# Reading a minibinder's interface with a bacterial RNase H domain

The starting design is a 93-residue minibinder that lays its third helix against a bacterial RNase H type-1 domain-containing protein.

Target: MAGDPGREWLLMVDGAARGNPGEAGCGAVICNETGAVAEEVCHYLGRATNNVAEYEALLVGLEGVLRLGGRRLRIQSDSELLVRQLTGQYRVRDEKLKKLYGKAVSLLRRLDAYRIIHVPREQNRMADRLANRAIDSALKKRAPQRES

Starting binder: QEENEEENEELKEEIIEEFKNDKKLRKLLRAIATGKLYGGGGIELIFPSPEAAFIFYANVIEYVPFDESKLSKEEKKLLKKFKKLFKKFDKLQ

That helix meets the target around a loop containing Gly88, Tyr90, Arg91 and Val92. Nearby, the binder's loop residue Ile43 rests on the target's stretch from Leu111 to Tyr114, and its fourth helix offers Asp90 to the target's Arg91 and Arg93.

All structures and binding effects here are computed, not measured. Each variant mutates the reference, the best design so far, and is ranked against it.

## 1. What do E62L and Y63F do together?

The variant ranks far worse. In the binder's third helix, Glu62 forms a salt bridge with the target's Arg91, and Tyr63 hydrogen-bonds to the backbone of the target's Val92. Leucine and phenylalanine can supply neither interaction. No reliable pose emerges, and the two mutations' effects cannot be separated.

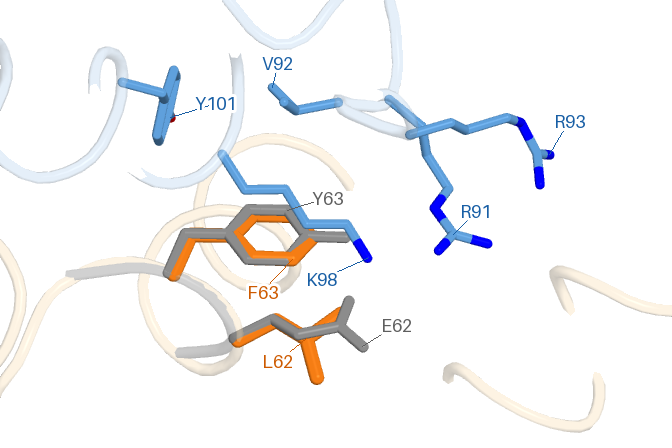
E62L and Y63F near the target's Arg91, Val92 and Lys98, with old side chains gray, new ones orange and target residues blue. Here and below, any dashes link polar atoms that lie close in one sampled model; the text goes by what most predictions agree on, which may be fewer bonds.

## 2. What happens when I43V shortens a loop side chain?

I43V ranks far better and becomes the reference. Valine keeps isoleucine's contacts with the target's Leu111 and Tyr114, gives up Asp112 and Ala113, and reaches Arg109. Being one carbon smaller may let the binder's loop settle more comfortably, though the contacts alone don't explain so large a gain.

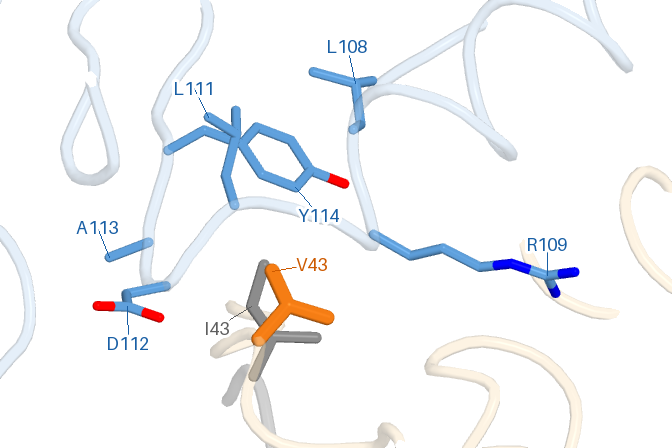
I43V beside the target's Arg109, Leu111 and Tyr114.

## 3. How does V64A fare?

The ranking barely moves, so Val64 stays. At this loop position just past the third helix, alanine touches the target's Val105 as valine does. The binder's Val60 also comes against Val105, perhaps making up for the lost bulk.

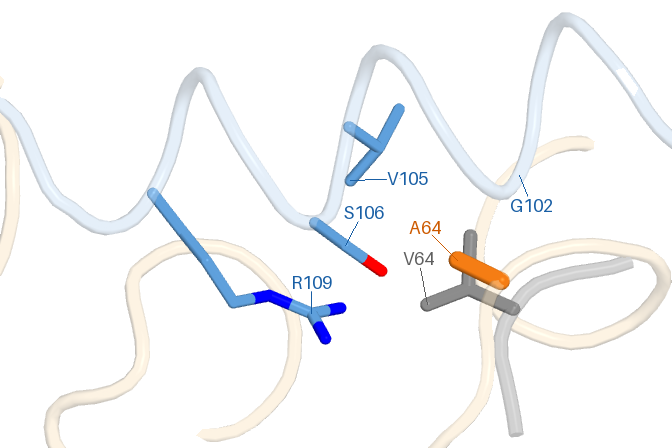
V64A next to the target's Val105.

## 4. What follows when D90N removes a charge?

This variant ranks far worse. The binder's Asp90, on the fourth helix, trades its salt bridge with the target's Arg91 for a neutral hydrogen bond. The binder's Ala58 and Asn59 also lose touch with that arginine, suggesting that the charge holds it where they can reach it.

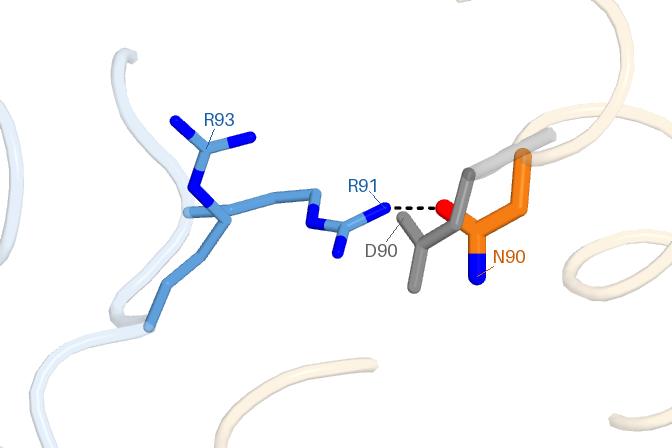
D90N with the target's Arg91 and Arg93.

## 5. How do A58L and N59F change things?

Together they rank far worse, and no dependable pose is predicted. In the reference's third helix, Ala58 lies against the target's Arg91, while Asn59 hydrogen-bonds to that arginine and to the backbone of the target's Tyr90 and Val92. Phenylalanine's ring cannot make those bonds, and leucine may crowd the arginine; either could be responsible.

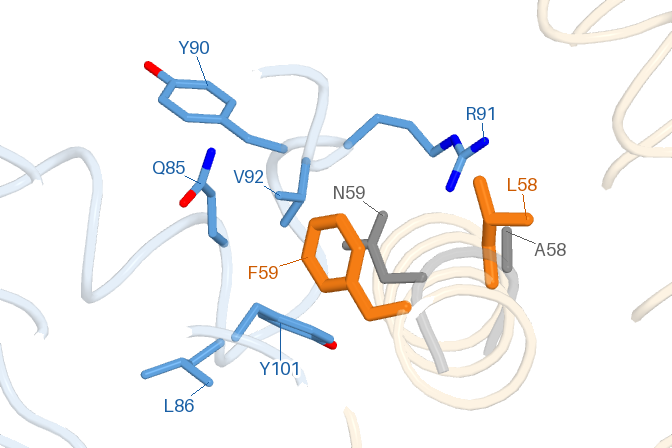
A58L and N59F, laid onto the earlier design's pose, near the target's Tyr90, Arg91 and Val92.

## 6. What comes of pairing L11E with Y63N?

The pair ranks better, and both mutations join I43V in the reference. Position 11, in the binder's first helix, has no lasting target contact before or after. Asn63 gives up tyrosine's contacts with the target's Val92 and Tyr101 but still touches Lys98.

The binder's Glu62 gains a salt bridge to that lysine, and its Val43 now meets the target's Asp112. The smaller residue may leave room for the new charge pair, but neither mutation is tested alone.

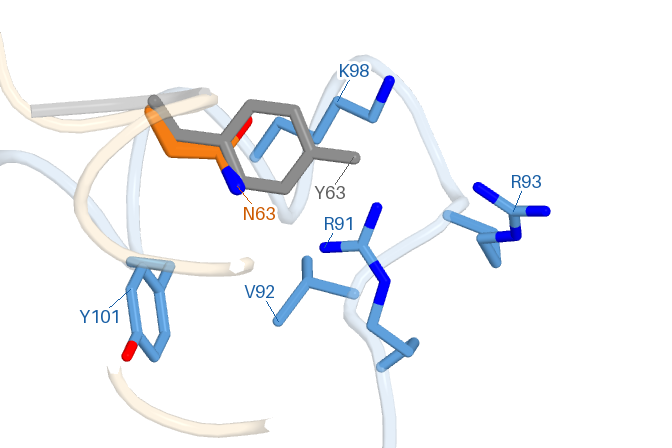
Y63N near the target's Val92, Lys98 and Tyr101.

## 7. Where does V43F leave the design?

It ranks worse. Phenylalanine touches the target's Ala113 and Tyr114 but loses Arg109, Leu111 and Asp112. Its neighbors suffer too: the binder's Glu44 loses a backbone hydrogen bond to Asp112, and Leu45 leaves Tyr114. The ring probably displaces the loop, consistent with valine outranking both larger residues tried here.

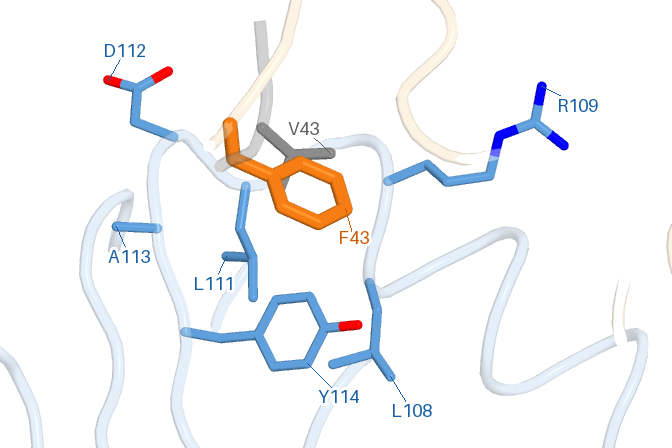
V43F against the target's stretch from Leu111 to Tyr114.

## 8. What does reversing a charge with E62R do?

The ranking is far worse. Glutamate's salt bridges with the target's Arg91 and Lys98 give way to a positive charge close to both, which should repel them. The binder's Ala58 also loses contact with Arg91, and Asn59 loses its hydrogen bond there.

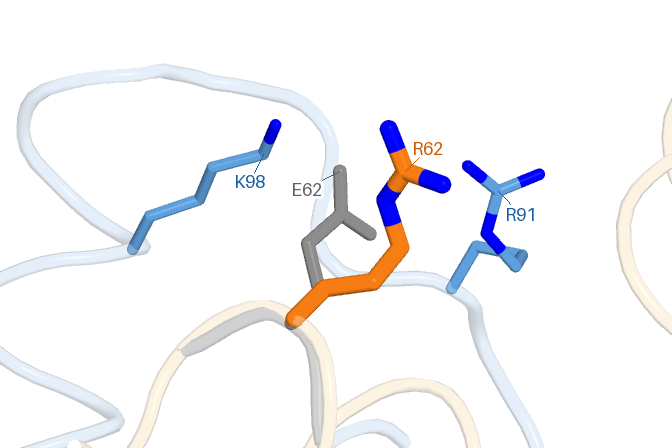
E62R near the target's Arg91 and Lys98.

## 9. Does the hydroxyl added by F56Y matter?

F56Y ranks about level with the reference and is not kept. The binder's Phe56, on the third helix, only grazes the target, whereas tyrosine hydrogen-bonds to the target's Tyr114. That bond may simply repay the cost of taking the hydroxyls away from water.

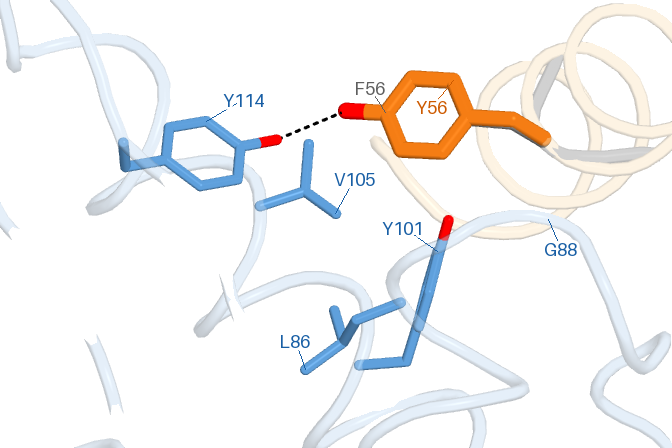
F56Y near the target's Leu86, Tyr101 and Tyr114.

## 10. How does E62Y compare?

E62Y ranks worse. Tyrosine finds no stable partner, and the salt bridges to the target's Arg91 and Lys98 disappear, along with Ala58's contact and Asn59's hydrogen bond to Arg91. New contacts elsewhere, including the binder's Phe86 against Arg91, apparently cannot replace the charge.

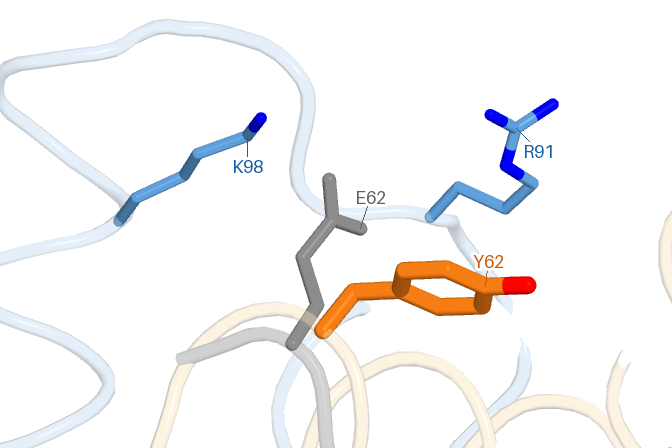
E62Y with the target's Arg91 and Lys98.

## 11. What is the effect of L45F with V60L?

The combination ranks worse. At the binder's loop position 45, phenylalanine rests on the target's Tyr114 just as leucine does. At position 60 in the third helix, leucine, like valine, only brushes the target's Tyr101 and Val105. These nearly unchanged contacts leave the decline unexplained.

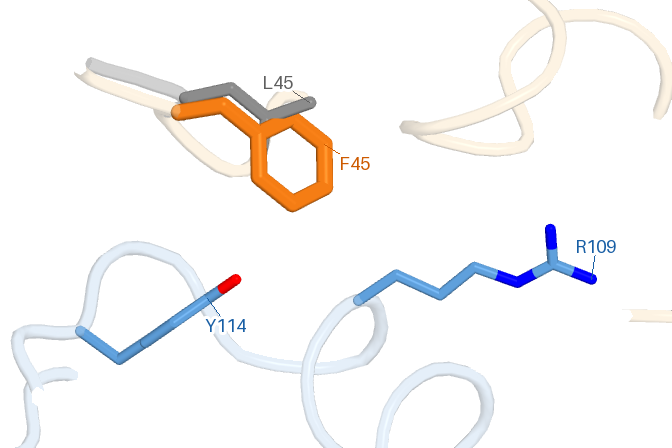
L45F beside the target's Arg109 and Tyr114.

## 12. What about I55M and V60I in the third helix?

This pair ranks far worse. Met55 keeps isoleucine's contacts with the target's Gly88 and Arg91, and Ile60 sits more fully on the target's Tyr101 and Val105. However, the binder's Leu45 leaves the target's Tyr114, and Ala58's contact and Asn59's hydrogen bond to Arg91 vanish. One or both mutations may shift the helix at the expense of more useful interactions.

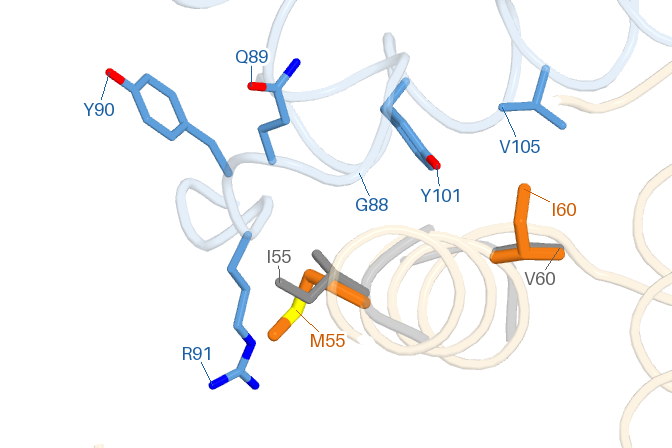
I55M and V60I near the target's Gly88, Arg91, Tyr101 and Val105.

## 13. What happens when N63E adds an acid?

The variant ranks worse. Unlike asparagine, Glu63 forms a salt bridge with the target's Lys98 and touches Tyr101, but the binder's Glu62 loses its own bridge to that lysine. The adjacent acids seem to compete for one partner, and may also repel each other.

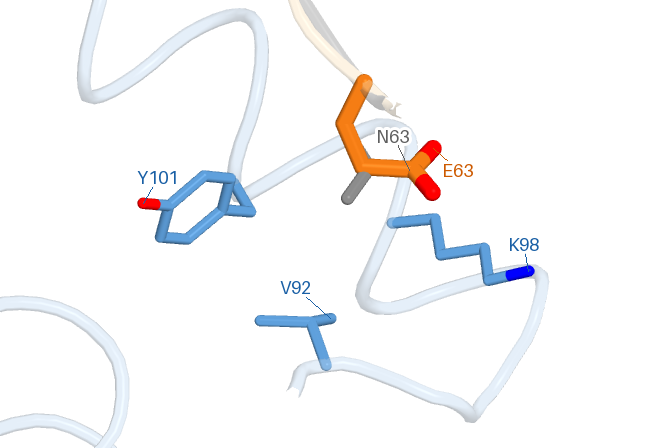
N63E with the target's Lys98 and Tyr101.

## 14. Do E44T and A52S make a difference?

Their ranking is essentially unchanged, and neither is carried forward. The binder's loop position 44 hydrogen-bonds to the target's Asp112 through the backbone, which threonine supplies as readily as glutamate. On the third helix, Ser52 sits closer to the target's Gly88 than alanine does, with no evident benefit.

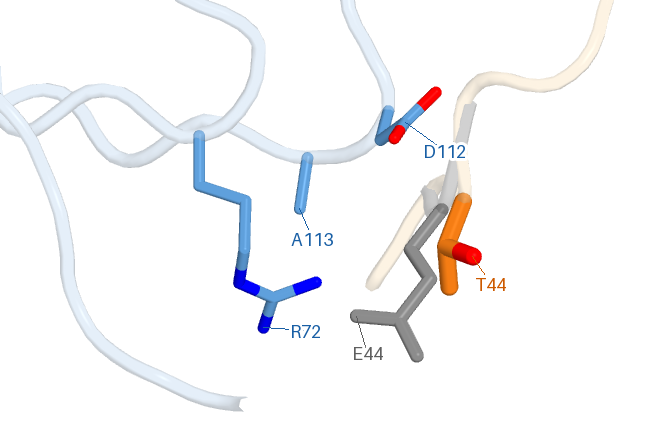
E44T near the target's Arg72, Asp112 and Ala113.

## 15. How does histidine do in E62H?

E62H ranks far worse. Histidine can hydrogen-bond but carries no negative charge, and it makes no consistent contact in place of the bridges to the target's Arg91 and Lys98. Once again, the binder's Ala58 leaves Arg91 and Asn59 loses its hydrogen bond to it.

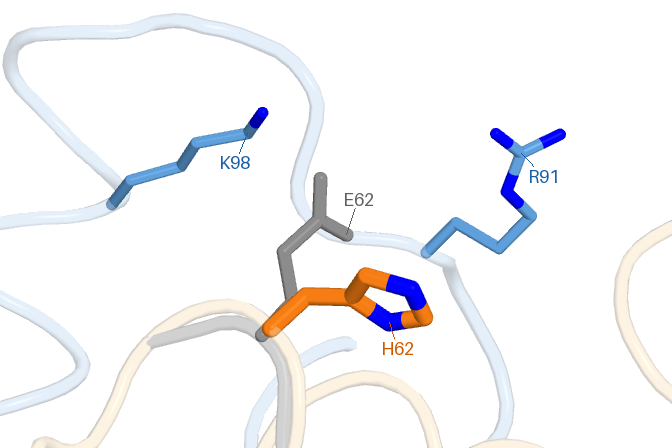
E62H beside the target's Arg91 and Lys98.

## 16. What results from combining G35D and E62N?

The result ranks far worse. In a binder loop, Asp35 forms a salt bridge with the target's Arg109, which glycine hardly reaches, but the binder's Ile32 loses its backbone hydrogen bond to that arginine. Asn62 loses both of glutamate's salt bridges. The other position 62 variants make that loss the likelier cause, though G35D is not tested alone.

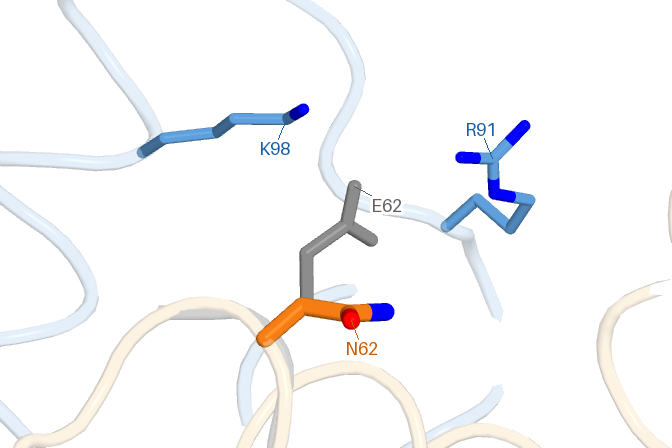
E62N near the target's Arg91 and Lys98.

## 17. What does F86T change on the fourth helix?

F86T ranks about the same, leaving the reference in place. Phenylalanine and threonine both only skim the target's Arg91, so the binder's ring at this position seems to contribute little to the interface.

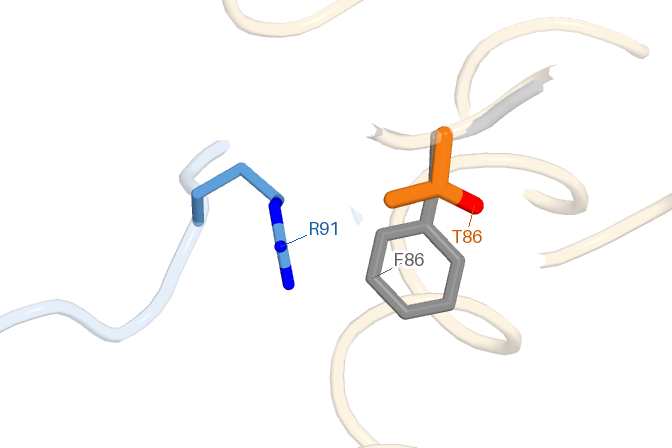
F86T near the target's Arg91.

## What does this target want from a binder?

The best design carries L11E, I43V and Y63N. It ranks far better than the start and has a confidently predicted interface.

Final binder: QEENEEENEEEKEEIIEEFKNDKKLRKLLRAIATGKLYGGGGVELIFPSPEAAFIFYANVIENVPFDESKLSKEEKKLLKKFKKLFKKFDKLQ

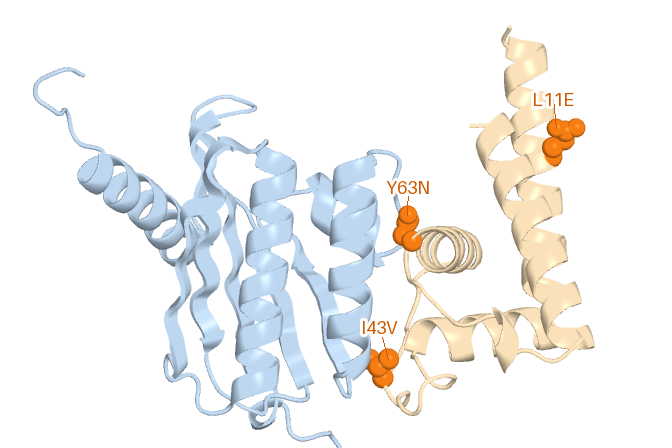
The final complex, with the target pale blue, the binder pale orange and side chains that differ from the start as orange spheres.

Above all, the predictions favor acids at binder positions 62 and 90. Glu62 bridges the target's Arg91 and Lys98, while Asp90 bridges Arg91 and Arg93; every variant removing either acid ranks worse. Around Arg91, the best design keeps hydrophobic Ile55, small Ala58 and polar Asn59, which also bonds to the target's backbone. Asparagine at 63 outranks glutamate, though its advantage over tyrosine is seen only alongside L11E.

At the second patch, the predictions favor a compact valine at binder position 43. Binder Leu45 rests on the target's Tyr114, and the backbones of Glu44 and Ile32 bond to the target's Asp112 and Arg109, respectively. Binder positions 44, 52, 56, 64 and 86 tolerate the substitutions tried.

The predictions argue against a ring at 43, a neutral or positive residue at 62, paired bulky hydrophobic replacements at 58 and 59, and any new contact that comes at the cost of the network around the target's Arg91.